# A minibinder for a Sphingomonas DUF3168 domain-containing protein

Target sequence: MTAREALRAGLMAALRPALTPLGVALFDAVPVRASVPQAVLGEPSDSDWGAAGIEGRELRVVLTLTDEGEQPRRLRTCVQAAEAVGLADVLADGWRVAALSVTATRMGKTGARWTASVEWRVRLWRAGQ

Starting binder: PTKEEAEQTLRDFLRKHPGIERKEGRDDFKFLIELAEKNGFLTADDVKYLLDNFDEIFDEVNS

Predicted structure:
Amino acid sequence: MTAREALRAGLMAALRPALTPLGVALFDAVPVRASVPQAVLGEPSDSDWGAAGIEGRELRVVLTLTDEGEQPRRLRTCVQAAEAVGLADVLADGWRVAALSVTATRMGKTGARWTASVEWRVRLWRAGQ
Amino acid sequence: PTKEEAEQTLRDFLRKHPGIERKEGRDDFKFLIELAEKNGFLTADDVKYLLDNFDEIFDEVNS
């Protein structure tokens, strides 16, 4: 399993209990039908971060949240919940979390829709064999 | 690894991260080589050598 796959699964598992109680429909692919509030976890990008026999990946991934209304009060609550998530120390296929941080949070309005994004930087590692 | 092989490990790491700040690069590399030591890929002497020479190699790569 790749670091990207392990991260996607781990973040979905962390985001689901954080966002579902807020009424957020959470997806890891753009949905055909959209209800609001909704959140879509984008495809992670990754680069080599390892050294000396340690398989290391640095990843960036964006959660995009969408809501409607005159004020983004509910969306702000959802964003705060997403920003607060943590990952399990060990993810699928032995990937371990060395770092997790929110690197950007943005919010804007287009027409009747409010859109926010939360970006994480994540560092995962495994001992090479 | 030989000293040359160990030094190349550090140069390769720094080349993968152009523009990394010295402190961040040192902390990240230290984390990785200490893990490598725990997993049997490097000796304690290797780790000491690399950390003692980090600044010199950092300056060389980023000059």

All structures and effects described here come from computation, and none was measured in an experiment.

## The two helices and the target surface around W49 and W125

What happens when L35Y is made in helix 2 of the binder?

Predicted affinity decreases sharply. L35 lies against target I54 and W125, whereas the tyrosine variant cannot be placed reliably on the target. A larger, polar-tipped ring may not fit this hydrophobic spot. The starting design remains the template, the best design so far, from which the next variant is made.

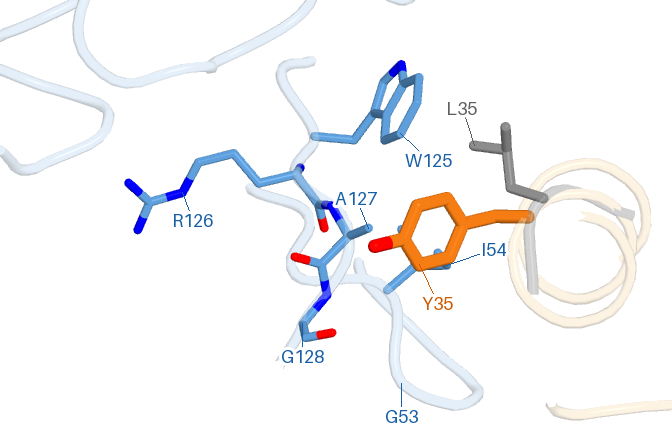
L35Y is overlaid on the template's pose near target I54, W125 and A127, with the old side chain gray, the new one orange and target residues blue. Here and below, any dashes link polar atoms that lie close in one sampled model; a bond that most other predictions lack is treated as absent in the text.

How does K16N/F29W, with one replacement in each of helices 1 and 2, compare?

It ranks far worse and is dropped. In the template, K16 forms a salt bridge with target D48 and a hydrogen bond to the backbone of target G50, while F29 touches target A51. The variant has no dependable binding mode, and either replacement could be responsible.

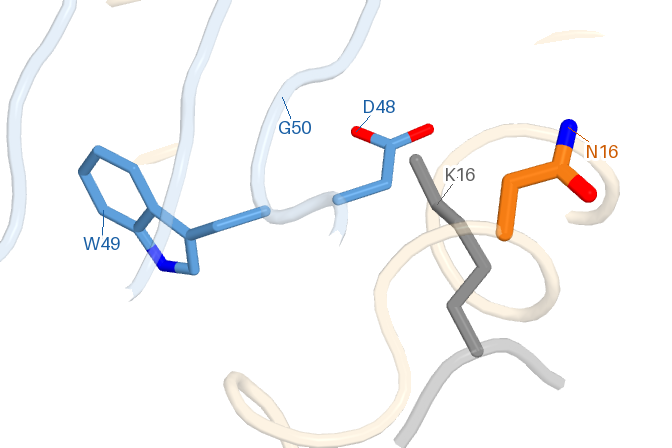
K16N is overlaid on the template's pose beside target D48, W49 and G50.

What does K16Y do on its own?

It is predicted to impair binding. Tyrosine only grazes target D48, losing both the salt bridge and the backbone hydrogen bond. This suggests that the site favors a flexible, positively charged donor, and K16 stays.

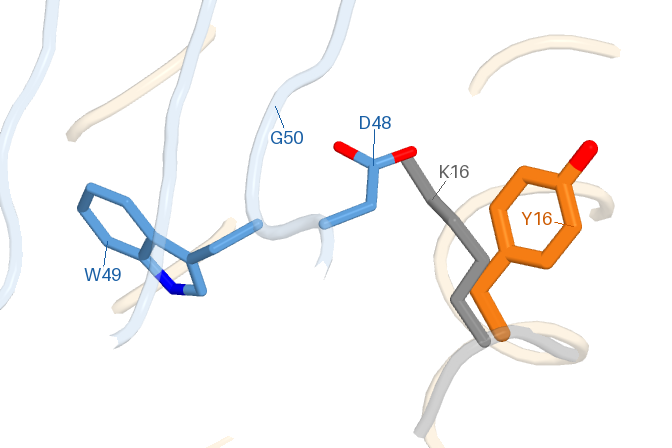
K16Y is shown with target D48, W49 and G50.

How does T9V/D28N/F31V fare?

It is expected to hurt greatly and is set aside. The template's T9 contacts target A52, D28 pairs with target R123, and F31 rests against target W49, A98 and W125. Shrinking F31 may remove useful packing, but the variant's placement is uncertain and the replacements cannot be judged separately.

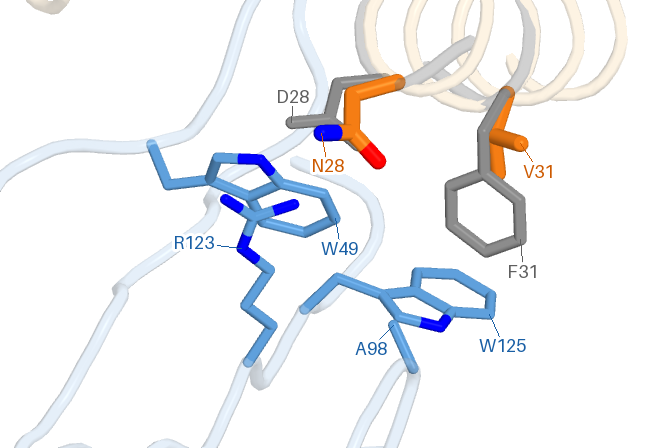
F31V and D28N are overlaid on the template's pose among target W49, A98, R123 and W125.

What follows from F29L/N39D in helix 2?

Predicted affinity decreases steeply, so neither is kept. Binder F29 and N39 touch target A51 and A127, respectively, and no trustworthy complex emerges once both are replaced. A charge beside the nonpolar A127 could be costly, as could the loss of the ring.

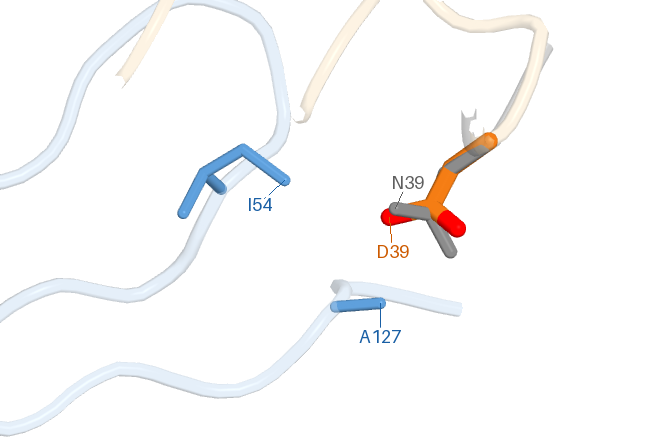
N39D is overlaid on the template's pose near target I54 and A127.

What is the effect of F13W/N39Y, spanning helices 1 and 2?

The pair is predicted to improve binding and enters the template. F13 only brushes target W49, G50 and A51, whereas W13 hydrogen-bonds to the W49 backbone and sits against A51. Y39 keeps the contact with target A127 and adds target W125. Elsewhere, binder D28 gains contact with target W49, and binder F29 loosens from target A51. Both larger side chains could contribute, but this variant does not separate them.

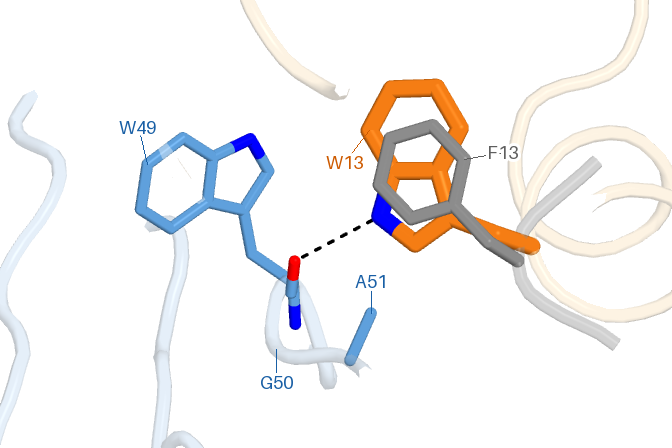
F13W is shown with target W49, G50 and A51.

## Around target D48, W49 and R123

How does the binder respond to H17M, in the loop after helix 1?

The variant ranks far worse, and H17 stays. Histidine lies against target W49, while methionine yields no reliable arrangement. A flexible chain may be a poor substitute for the flat ring here.

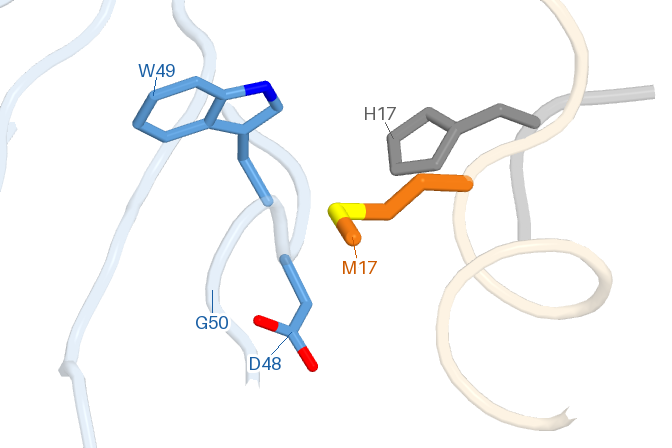
H17M is overlaid on the template's pose beside target D48, W49 and G50.

What does K16R change?

Predicted affinity is about the same, and the template keeps lysine. Arginine loses some packing against target D48 but preserves the salt bridge and the hydrogen bond to target G50. Together with K16Y, this suggests that these polar interactions are what matter.

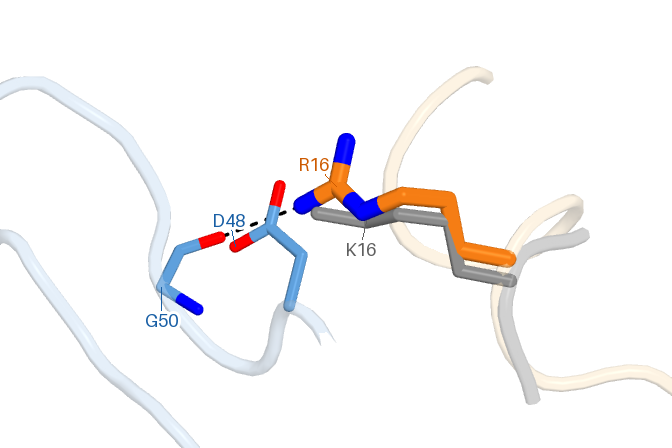
K16R is shown with target D48 and G50.

Where does D28Q, in helix 2, rank?

It ranks better and is carried forward. D28 touches target W49 and forms a salt bridge with target R123; Q28 instead hydrogen-bonds to W49 and lies along R123. The longer, neutral amide appears to suit this pair of neighbors well enough to outweigh a lost charge pair.

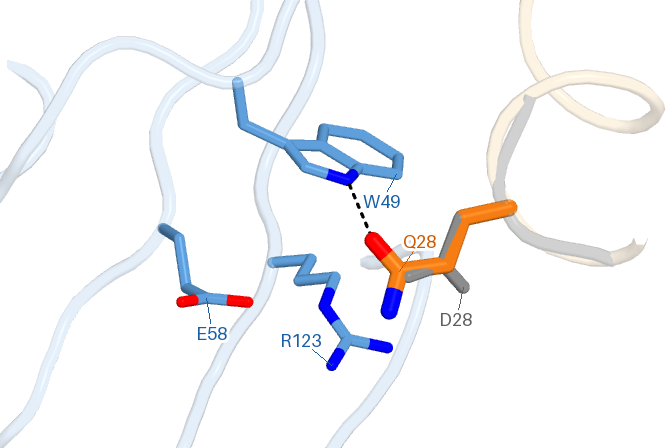
D28Q is shown with target W49, E58 and R123.

## Helix 2 and the target's A51 to I54 loop

What comes of L35Q/L42K, in helix 2 and the loop beyond it?

It is predicted to impair binding severely and is discarded. L35 covers target I54 and W125, and L42 meets target A52. The variant cannot be positioned with confidence, plausibly because polar side chains now face nonpolar surface, though neither replacement is tested alone.

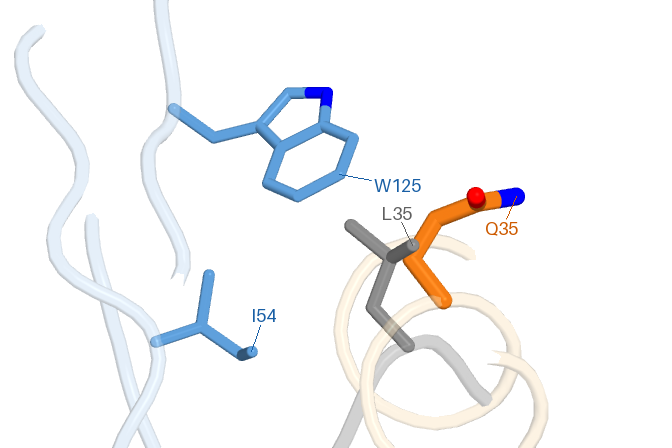
L35Q is overlaid on the template's pose against target I54 and W125.

How does E24N/F29E/L35Y, all in helix 2, turn out?

It ranks far worse, leaving the template unchanged. It removes the charge that pairs E24 with target R123, puts an acid near target A51, and gives no credible complex. L35Y was very damaging alone and may be explanation enough.

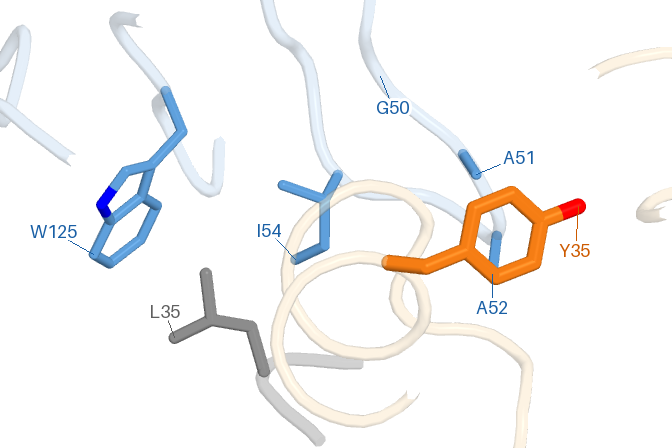
L35Y is overlaid on the template's pose with target A51, A52, I54 and W125.

## The binder's loops and neighboring helix positions

What happens with H17Q?

Predicted affinity decreases greatly, so histidine is retained. Q17 still touches target W49 and even adds hydrogen bonds to it and to target R123, while binder L32 loses contact with target A51. These contacts do not explain so large a drop, and they show that extra hydrogen bonds need not mean a better design.

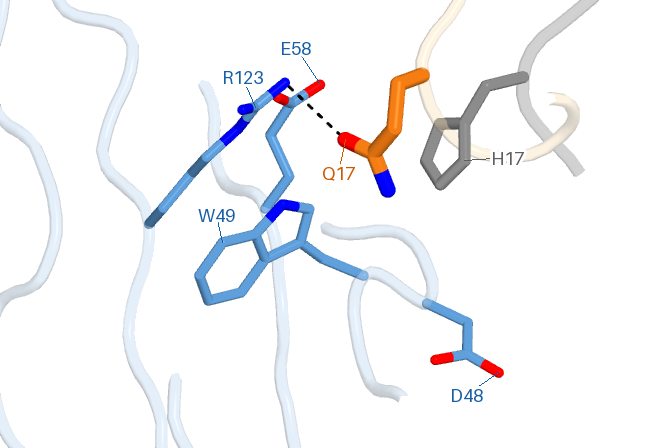
H17Q is shown with target D48, W49, E58 and R123.

What about H17Q/F41Y, which alters two binder loops?

It is expected to hurt badly and is not adopted. F41 lies against target G53 and I54 in the template, but the variant's geometry is too uncertain to interpret. Since H17Q alone does similar harm, the result says little about F41Y.

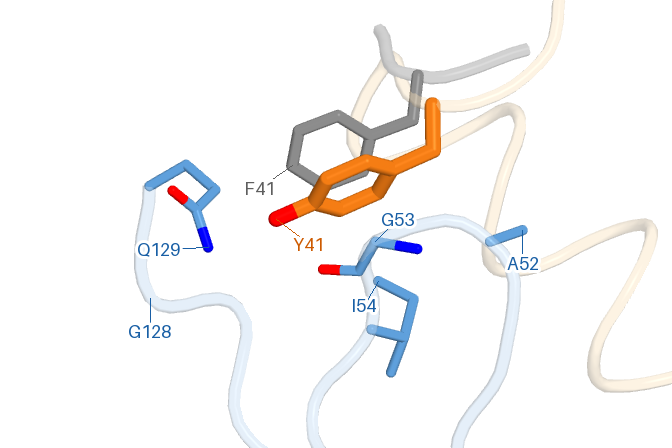
F41Y is overlaid on the template's pose near target G53, I54 and G128.

How does H17Q/Q28D/A36S compare with the template?

It ranks far worse and is rejected. Besides carrying H17Q, it reverses the favorable D28Q and adds a hydroxyl where A36 meets target A52. No reliable complex results, and the effect of A36S itself remains unknown.

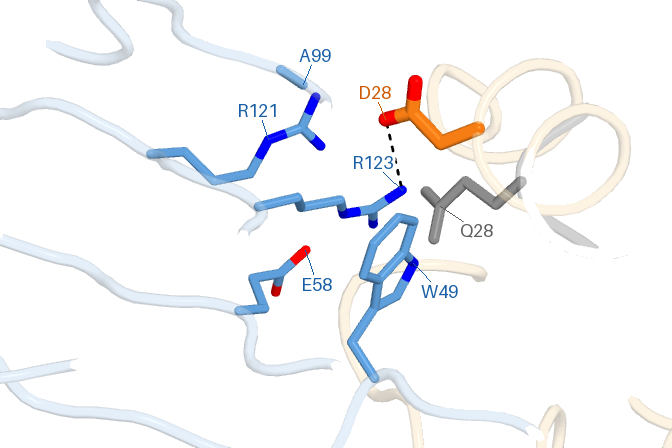
Q28D is shown with target W49, E58, R121 and R123.

What does Y39L do at the end of helix 2?

It is predicted to impair binding, and Y39 stays. Leucine still reaches target A127 but no longer target W125. Meanwhile, binder A36 gains contact with target I54, and binder L32 loses target A51. The tyrosine ring probably helps by spanning both W125 and A127.

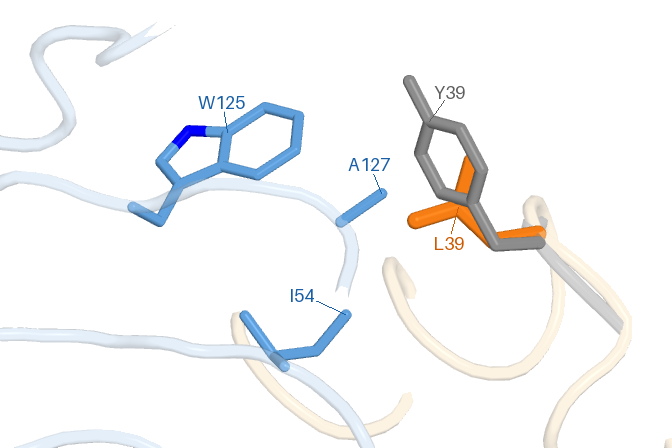
Y39L is shown with target I54, W125 and A127.

What results from A6L/T9E/F41Y, in helix 1 and the loop after helix 2?

Predicted affinity increases, and this variant becomes the template. E9 keeps threonine's contact with target A52 and adds a hydrogen bond to its backbone. Y41 preserves the ring's contacts with target G53 and I54 and hydrogen-bonds to the backbone of target G128. Neither A6 nor L6 touches the target consistently. The new backbone bonds are a plausible cause, but no single replacement can be credited.

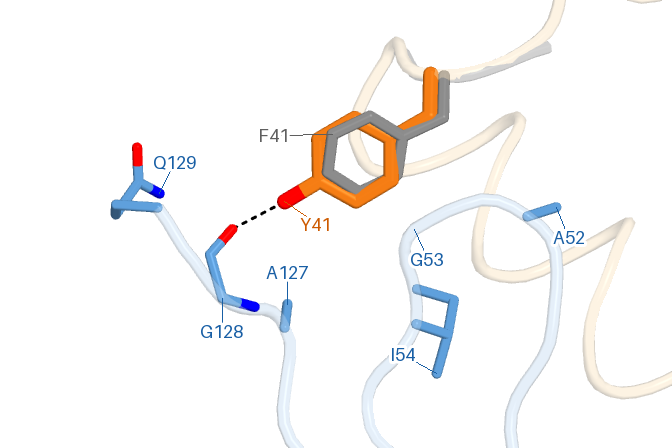
F41Y is shown with target G53, I54, A127 and G128.

What is the effect of W13F in helix 1?

It is expected to hurt greatly, so W13 remains. Tryptophan rests against target W49 and A51 and bonds to the W49 backbone, whereas phenylalanine lacks the ring NH and only skims this loop. This single replacement isolates the value of W13 in the current template, which probably comes from both its size and its hydrogen bond.

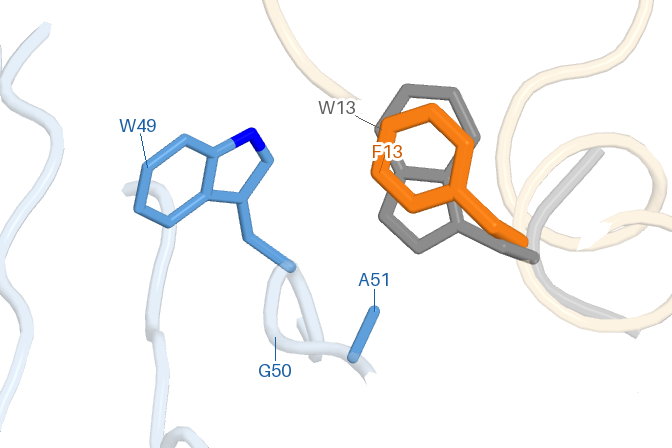
W13F is shown with target W49, G50 and A51.

## The interface as a whole

The best design carries A6L/T9E/F13W/D28Q/N39Y/F41Y. It ranks far better than the start, and its interface is predicted with confidence.

Its sequence: PTKEELEQELRDWLRKHPGIERKEGRDQFKFLIELAEKYGYLTADDVKYLLDNFDEIFDEVNS

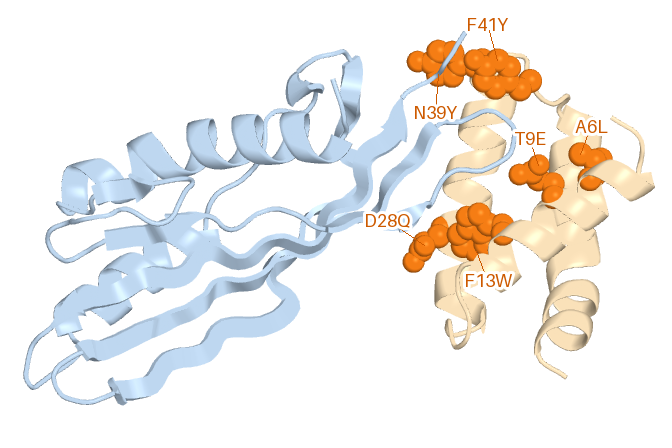
The whole complex shows the target in pale blue and the binder in pale orange, with the A6L/T9E/F13W/D28Q/N39Y/F41Y side chains as orange spheres.

The predictions favor a binder that lays a hydrophobic helix face over target W49, I54 and W125. Binder F31, L32 and L35 supply that face, with an aromatic Y39 extending it to target A127. Binder F29, A36 and L42 cover target A51 and A52, although their individual importance is untested.

Around this core, the predictions favor side chains that combine packing with hydrogen bonding, often to the backbone of the target's loops. The best supported are tryptophan at binder position 13, glutamine at 28, and lysine or arginine at 16, opposite target D48. Binder E9 and Y41 fit the pattern but are supported only as a group with L6. Binder E24 keeps a salt bridge with target R123.

The predictions argue against tyrosine at binder positions 16 or 35, phenylalanine at 13, leucine at 39, and exchanging H17 for methionine or glutamine. Polar replacements on the hydrophobic face also look unfavorable, though that evidence comes only from combined variants.